# Side chains at the interface of a minibinder and an AraC-family regulator

The target is an AraC-family transcriptional regulator from Sphingobacteriaceae, or possibly one domain of it: MLKAAKILEEQMTQKFPGVNALATSVQVSPSKLKRDFKKEHGLTPLEYFRTRQIIYITGMLNGRQKTIKELAMMLGFKKISAFSVWYRKISGTDII

The starting design is an 88-residue minibinder: PSREERAAEELKVVARLTGESPEEIRKVVMEVYEAYKAGDVERAYEIHRELGRKYKGLPSEDLERVLKFFAVHAYVLGEILEREAAAQ

In silico complex, binder last:
């Protein structure tokens, strides 16, 4: 399950790959992935992925490494407003 | 409520969920804050993985809330703590 977690961290600017694709990447069944990932990390793969996205976005903004516009573009949003709404949905707080 | 007020309230929730003292939580806050200030996202990921292993016995929604607290609020809280230390 450590390999699966690293994949999610490395791909955090992309869409969640899906449990089936992630399971294929680490050569286990989807059922085994979900069970073992939660046992090892305490989170579902989706919960883990969202948390890593929040860490990246918050770290880059607060560390002044990237602007909101740059982050929105990196994550595939065409409008900053759509990015802000999405961030609030996943994090529970406004981005600024 | 302000970002500072939300962060302070969420710290109380995290203390309840984890059983940790506020002082112990603030130590981890400072670790995440320093990683963010340095632009060291990989270090922030490492800290969150360690927390995930430490608290993996929690229901997953509670663990997610604990990890979100550090991810979202550690910078604001870290700035406050750093400012308070510098004022002495």
């Amino acid at each position: 399950m450590l390999k699966a977690a690293k994949i999610l961290e490395e791909q955090m600017t992309q869409k969640f790959p899906g449990v089936n694709a992630l399971a294929t990447s680490v050569q286990v069944s989807p059922s085994k992935l979900k069970r073992d990932f939660k046992k090892e990390h305490g989170l579902t793969p989706l919960e883990y992925f969202r948390t890593r996205q929040i860490i990246y976005i918050t770290g880059m903004l607060n560390g002044r490494q990237k602007t909101i516009k740059e982050l929105a573009m990196m994550l595939g949003f065409k409008k900053i407003s759509a990015f802000s709404v999405w961030y609030r949905k996943i994090s529970g707080t406004d981005i600024i | 409520p302000s970002r500072e007020e939300r962060a302070a309230e969420e710290l109380k929730v995290v203390a309840r969920l984890t059983g940790e003292s506020p002082e112990e939580i603030r130590k981890v806050v400072m670790e995440v804050y320093e990683a963010y200030k340095a632009g060291d996202v990989e270090r922030a990921y490492e800290i969150h993985r360690e927390l995930g292993r430490k608290y993996k016995g929690l229901p997953s929604e509670d663990l997610e809330r604990v990890l979100k607290f550090f991810a979202v609020h550690a910078y604001v809280l870290g700035e406050i703590l750093e400012r308070e230390a510098a004022a002495q």

The site is mostly helical. Target Ile54, Ile55 and Thr58 lie at its center, flanked by Gly42, Leu43 and Glu47 on one side and the loop from Gly92 to Ile96 on another. The binder meets it mainly through helices 3 and 4.

All structures here are models, and every effect on binding is predicted from them rather than measured. Each variant is made from the best design so far, called the baseline, and its replacements are carried forward only if computed binding goes up.

## Helices 2 and 3 along the central target helix

Q: Binder Arg49, in helix 3, forms a salt bridge with target Glu9. What does Arg49Asn do?

A: Computed binding goes up, and this variant becomes the baseline. Asn49 gives up the salt bridge and only grazes target Tyr48 and Arg52, so the contacts do not explain the gain.

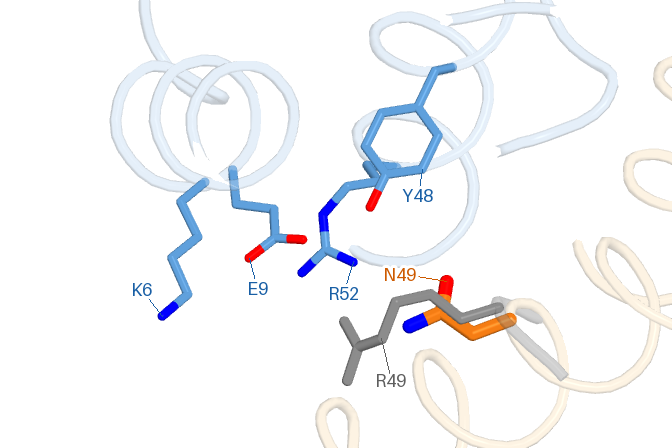
Arg49Asn near target Lys6, Glu9, Tyr48 and Arg52, with the old side chain gray, the new one orange and target residues blue. The close-ups each come from a single predicted structure, whose polar contacts are dashed; the text goes by what most predictions agree on, which may be fewer bonds.

Q: Binder Tyr45, also in helix 3, rests against target Arg52 and Ile55 and hydrogen-bonds to the Arg52 backbone. How does Tyr45Leu fare?

A: It lowers computed binding. Leucine touches both residues but has no hydroxyl for the hydrogen bond. Elsewhere, binder Asn49 gains a bond to target Arg52, while binder Leu67 leaves target Thr51. In this setting, the losses may outweigh the gains.

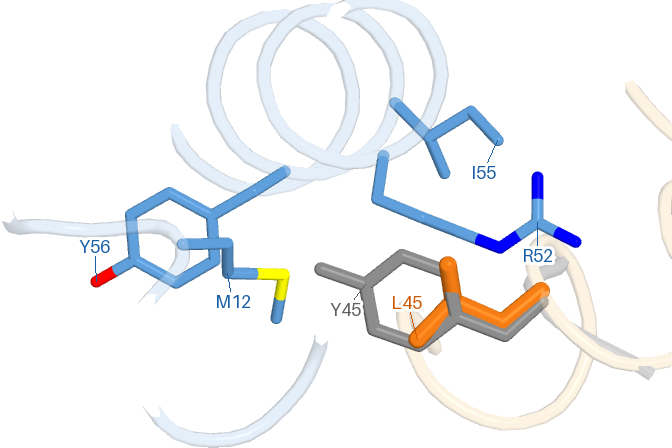
Tyr45Leu beside target Met12, Arg52, Ile55 and Tyr56.

Q: In helix 2, binder Tyr36 lies over target Thr58 and Gly59. What follows from Tyr36Arg?

A: Computed binding drops sharply, although Arg36 hydrogen-bonds to target Thr58 and, backbone to backbone, to target Gly63. A flat ring probably covers the shallow surface around a glycine better than a flexible, charged chain does.

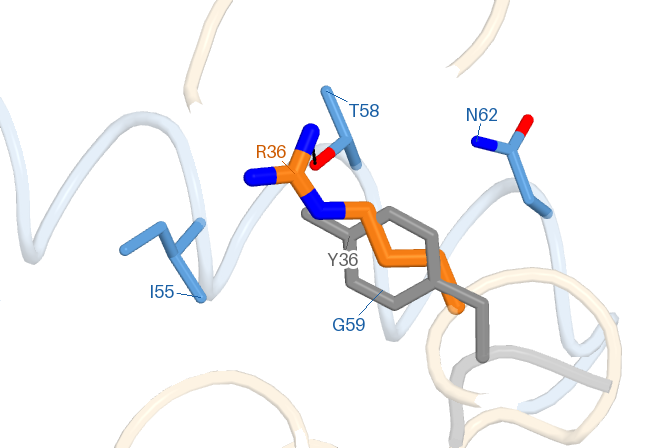
Tyr36Arg with target Ile55, Thr58, Gly59 and Asn62.

## Helices 3 and 4 across the site

Q: Binder Val72, in helix 4, touches target Thr93. What happens with Val72Gly?

A: Computed binding stays about level, so the baseline keeps valine. Gly72 makes only faint contact with target Ile54, Thr58, Tyr87 and Thr93. In helix 1, however, binder Arg3 now touches target Asp94 and binder Arg6 forms a salt bridge with it, which may compensate.

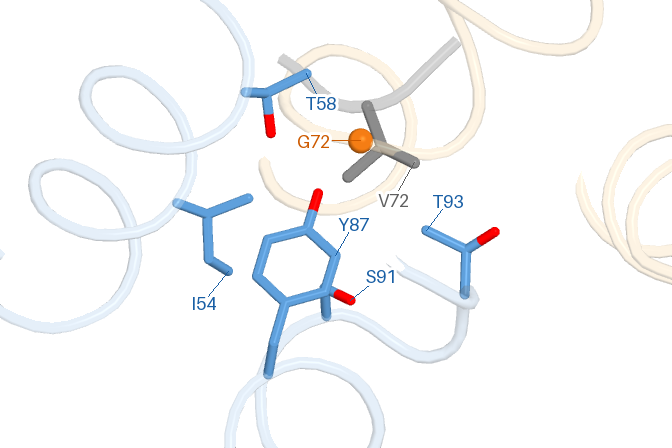
Val72Gly among target Ile54, Thr58, Tyr87, Ser91 and Thr93.

Q: Binder Tyr45 contacts target Arg52 and Ile55, Asn49 brushes target Tyr48 and Arg52, and Val72 meets target Thr93. What does Tyr45Leu + Asn49Arg + Val72Gly do?

A: Computed binding rises, and all three replacements enter the baseline. Leu45 reaches target Met12 as well as Arg52 and Ile55, Arg49 restores the bridge to target Glu9, and Gly72 again comes with helix 1 contacts to target Asp94. Singly, leucine loses ground, glycine is neutral and arginine trails asparagine, so the replacements appear to depend on one another.

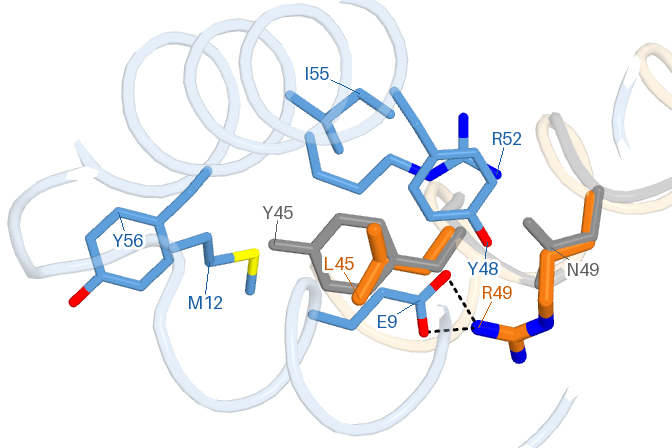
Tyr45Leu + Asn49Arg with target Glu9, Met12, Arg52 and Ile55.

Q: Binder Glu64, in helix 4, sits against target Glu47. What is the effect of Glu64Leu?

A: It raises computed binding and joins the baseline. Leu64 keeps the contact with target Glu47 and adds target Leu43. The likely benefit is that two negative charges no longer sit together, while two nonpolar side chains now meet.

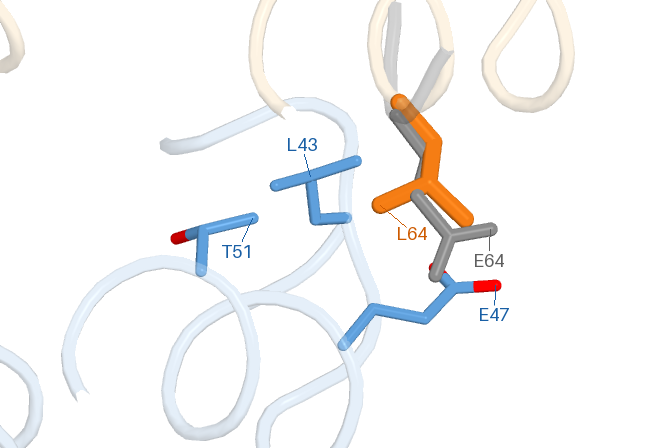
Glu64Leu facing target Leu43, Glu47 and Thr51.

## Helix 4 and the flanking target loops

Q: Binder Gly72 lies just within reach of target Ile54, Thr58, Tyr87 and Thr93. How does Gly72Glu compare?

A: Computed binding falls steeply. Glu72 presses against target Ile54 and hydrogen-bonds to Tyr87, Ser91 and Thr93, while binder Arg3 loses hold of target Asp94. Taking a carboxylate out of water is costly, and the new bonds probably fail to repay that cost.

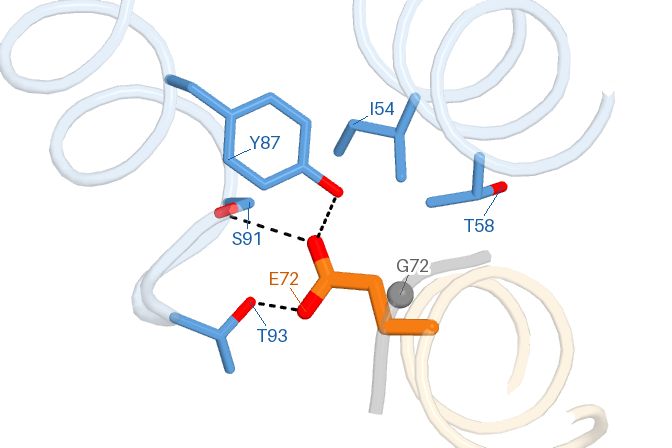
Gly72Glu among target Ile54, Tyr87, Ser91 and Thr93.

Q: Starting from the same glycine and its light contacts, what does Gly72Tyr do?

A: Computed binding goes down, though less than with glutamate. Tyr72 touches target Tyr87, Thr93 and Ile96 and bonds to the Asp94 backbone. Binder Lys68 and His73 lose their packing against target Ile90 and Thr93, respectively, suggesting that the ring fits at its neighbors' expense.

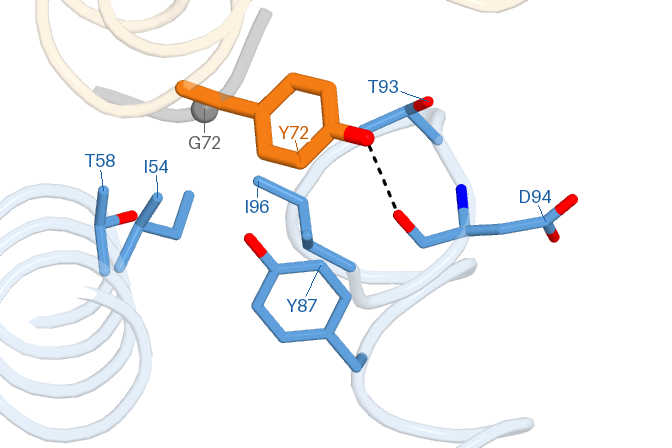
Gly72Tyr with target Tyr87, Thr93, Asp94 and Ile96.

Q: Binder Lys56, in a loop, and Lys68, in helix 4, bond to the backbones of target Glu40 and Ile90, respectively. Binder Leu63 covers target Gly42 and Leu43. What comes of Lys56Gln + Leu63Ile + Lys68Trp?

A: The result is a large fall in computed binding. Ile63 and Trp68 keep their predecessors' contacts, but Gln56 scarcely reaches target Glu40. That lost bond may contribute, although this variant cannot separate the three effects.

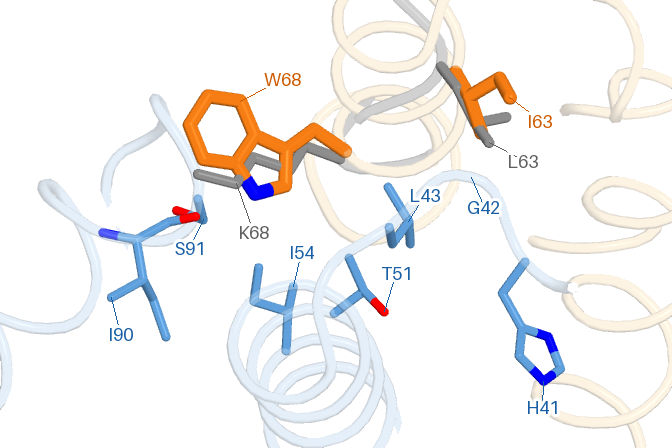
Leu63Ile + Lys68Trp with target Gly42, Leu43, Ile54 and Ile90.

Q: Binder His73, in helix 4, leans on target Thr93. How does His73Tyr turn out?

A: Computed binding hardly moves, and histidine stays. Tyr73 retains target Thr93 and adds contact with Gly92, including a bond to its backbone. Losses elsewhere, such as the backbone bond from binder Ala71 to target Thr58, may cancel this gain.

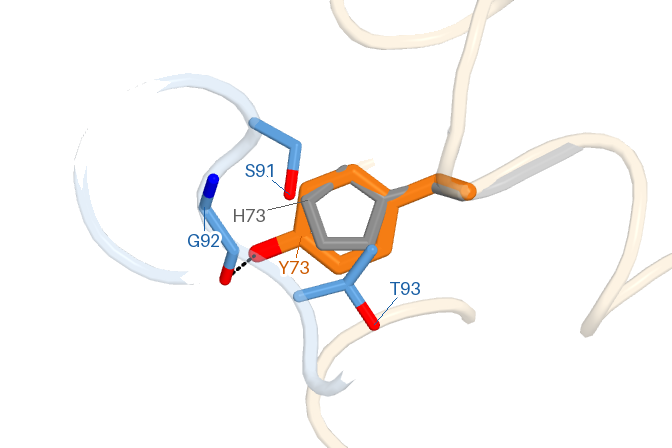
His73Tyr beside target Ser91, Gly92 and Thr93.

## The edges of the site

Q: Binder Tyr36 covers target Ile55, Thr58 and Gly59, and its neighbor Lys37 skims target Asn62 and Gly63. Binder Tyr75, in helix 4, meets target Thr58 and Asn62. What does Tyr36Met + Lys37Leu + Tyr75Leu do?

A: It sends computed binding far down. Both leucines preserve the earlier contacts, while Met36 no longer reaches target Ile55. Together with Tyr36Arg, this suggests that the ring at 36 matters, but the other replacements may share the cost.

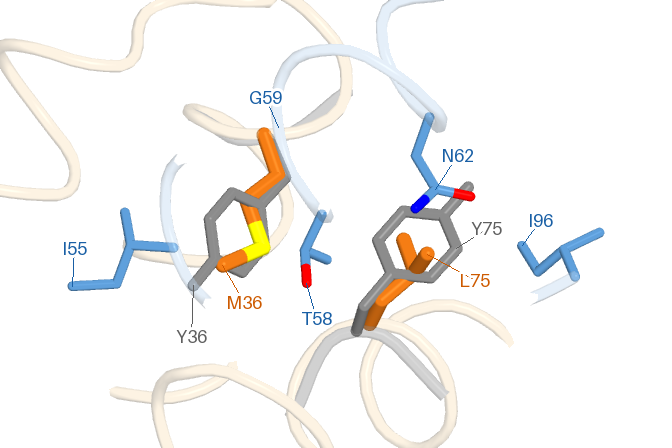
Tyr36Met + Tyr75Leu with target Ile55, Thr58, Gly59 and Asn62.

Q: Early in helix 4, binder Leu63 rests on target Gly42 and Leu43. What happens with Leu63Asn?

A: Computed binding is essentially unchanged, and the baseline keeps leucine. Asn63 trades the packing for a hydrogen bond to the target Gly42 backbone, and binder Leu67 takes up contact with target Leu43. The exchange seems roughly even.

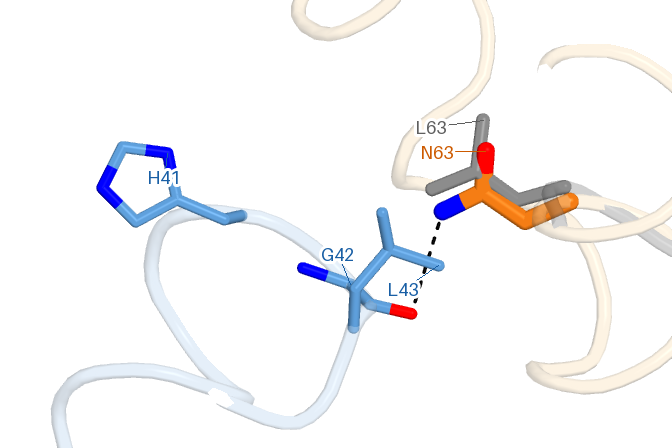
Leu63Asn next to target His41, Gly42 and Leu43.

Q: Binder Arg49 pairs with target Glu9, now with Leu45 a helical turn away. What is the effect of Arg49Leu?

A: Computed binding declines. Leu49 has no salt bridge and only brushes target Tyr48 and Arg52, and binder Leu45 loses target Met12. Since Arg49Asn improves on the start without that bridge, arginine's value probably depends on its surroundings, perhaps on Leu45.

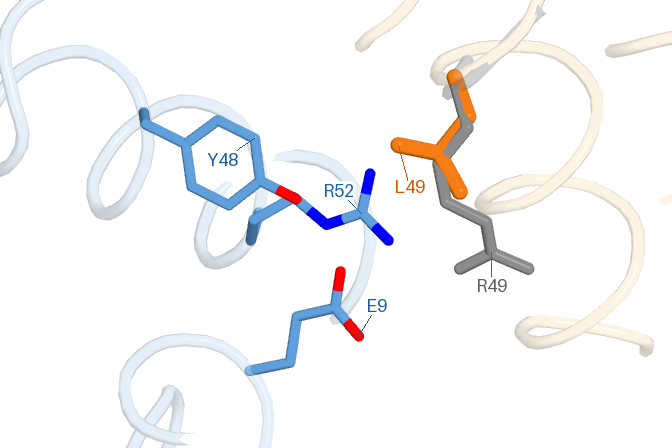
Arg49Leu near target Glu9, Tyr48 and Arg52.

## The center and its surroundings

Q: Binder Ala71, in helix 4, touches target Ile54, and its backbone bonds to target Thr58. How does Ala71Trp fare?

A: Computed binding goes down by a wide margin. Trp71 contacts target Thr51, Ile54, Ile55, Ile90 and Ser91, but binder Arg3 loses target Asp94 and binder Lys56 loses packing against target Glu40. A bulky ring in the middle may pry the edges apart.

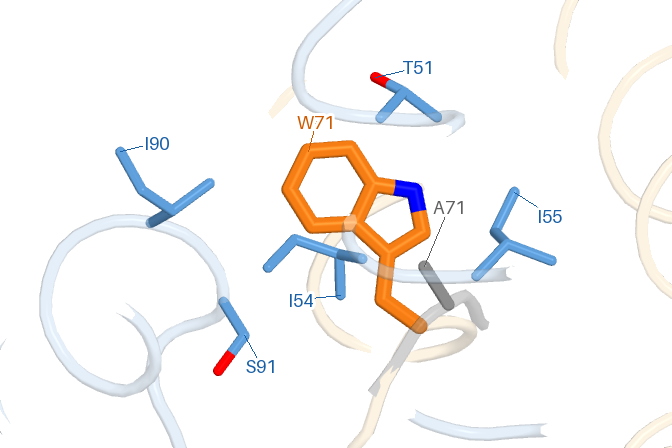
Ala71Trp among target Thr51, Ile54, Ile55, Ile90 and Ser91.

Q: Along helix 4, binder Ser60 and Lys68 bond to the backbones of target Gly42 and Ile90, respectively, and Tyr75 touches target Thr58 and Asn62. What follows from Ser60Trp + Lys68Leu + Tyr75Arg?

A: Computed binding drops heavily, and the binder settles in a different position. Trp60 meets target Leu43, Glu47 and Thr51, while Leu68 moves onto target Ile54, Ile55 and Thr58. Arg75 bonds to the target Asn62 backbone but approaches target Arg64. Charge repulsion and lost anchoring by binder Arg3 could both contribute.

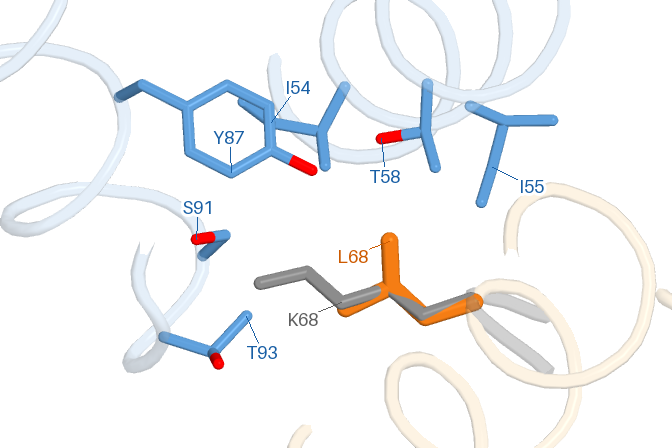
Lys68Leu near target Ile54, Ile55 and Thr58, with the old binder overlaid on the new placement.

Q: Binder Tyr75 lies against target Thr58 and Asn62. What does Tyr75His do?

A: There is no appreciable change in computed binding, so tyrosine remains. His75 keeps only the contact with target Asn62, suggesting that a smaller ring is enough here.

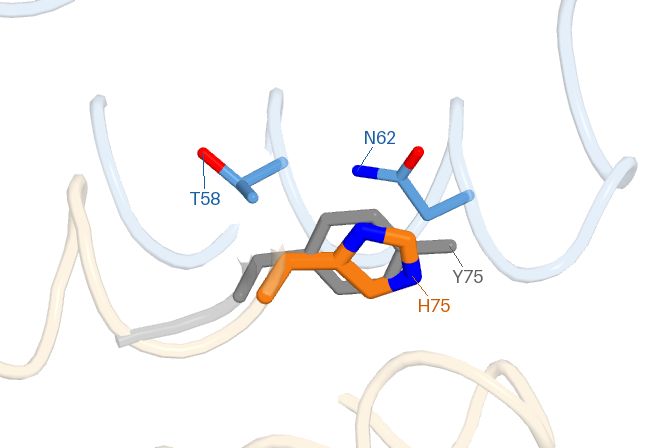
Tyr75His beside target Thr58 and Asn62.

Q: Binder Leu45 contacts target Met12, Arg52 and Ile55, Lys56 holds target Glu40, and Ala71 meets target Ile54 and Thr58. How does Leu45Phe + Lys56Tyr + Ala71Lys compare?

A: Computed binding is much lower, and the binder is displaced. Phe45 spreads onto target Leu43, Tyr48 and Thr51, Tyr56 meets target Lys38, and Lys71 forms a salt bridge with target Glu47. Binder Tyr36 loses target Gly59 and Gly63. Crowding at 71 would fit the tryptophan result, but it is not isolated here.

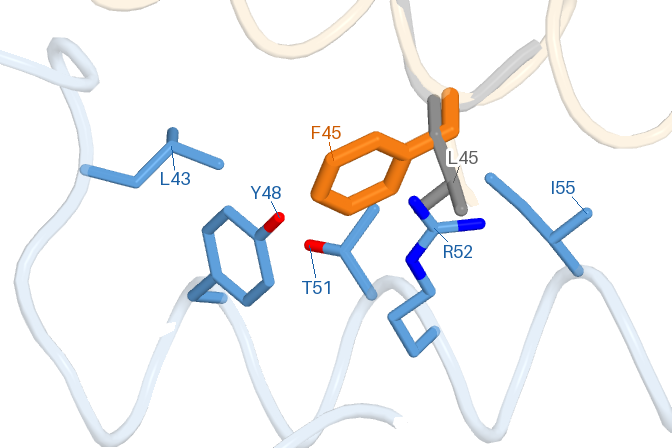
Leu45Phe with target Leu43, Tyr48, Thr51, Arg52 and Ile55, the old binder superimposed on the new placement.

## Peripheral contacts

Q: Binder Arg6 pairs with target Asp94 close to target Arg88, Lys37 grazes target Asn62 and Gly63, and Lys56 bonds to target Glu40. What comes of Arg6Lys + Lys37Leu + Lys56Ile?

A: Computed binding holds about steady, leaving the baseline as it is. Lys6 preserves the charge and salt bridge, Leu37 remains marginal, and Ile56 switches to target His41. The bond to target Glu40 therefore looks dispensable, which weakens it as an explanation for the Lys56Gln combination.

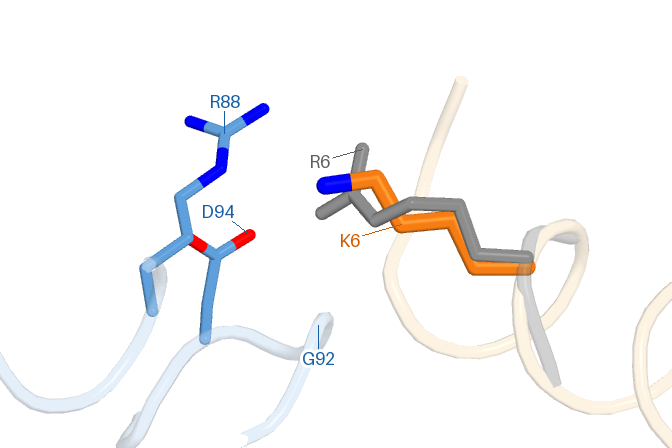
Arg6Lys near target Arg88, Gly92 and Asp94.

Q: Binder Leu63 sits over target Gly42 and Leu43. What is the effect of Leu63Phe?

A: It leaves computed binding about the same and is not kept. Phe63 touches the same residues. With asparagine also tolerated, this position seems open enough to accept quite different side chains.

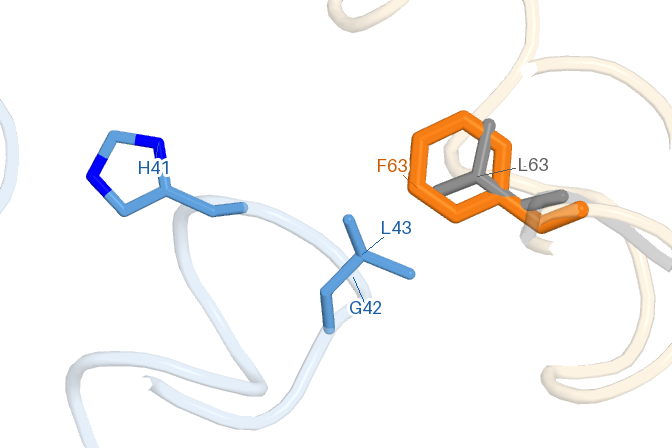
Leu63Phe beside target His41, Gly42 and Leu43.

## The whole interface

The best design is the start with Tyr45Leu + Glu64Leu + Val72Gly, and its computed binding is far higher than the start's: PSREERAAEELKVVARLTGESPEEIRKVVMEVYEAYKAGDVERALEIHRELGRKYKGLPSEDLLRVLKFFAGHAYVLGEILEREAAAQ

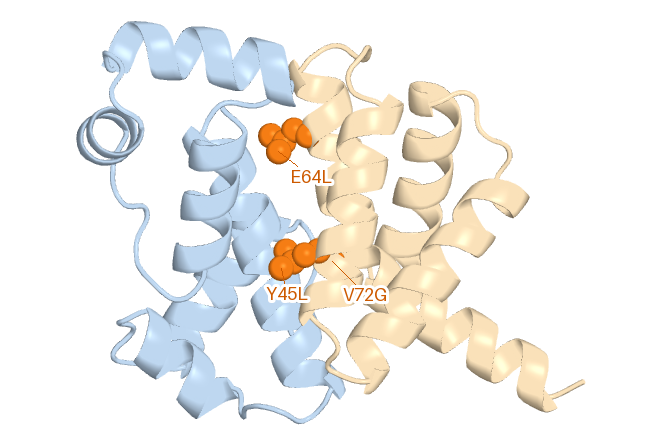
The final complex, with the target pale blue, the binder pale orange and side chains that differ from the start as orange spheres.

The predictions favor a largely nonpolar cover for the target's central helix, supplied by binder Tyr36, Val41, Leu45, His48 and Ala71. They prefer tyrosine at 36, small side chains at 71 and 72, and leucine over glutamate at 64, opposite target Leu43 and Glu47. Binder Leu45, Arg49 and Gly72 are favored as a set.

Around this core, binder Arg3 and Arg6 hold target Asp94, and binder Lys68 bonds to target Ile90. Both variants that replace Lys68 fare much worse, though each carries other changes. Binder positions 63, 73 and 75 tolerate the single replacements tried.

The changes to avoid, according to the models, are a negative charge facing target Glu47, glutamate or a large ring at binder position 72, and bulk at 71. Extra contacts at those two central positions come with losses elsewhere and weaker predicted binding.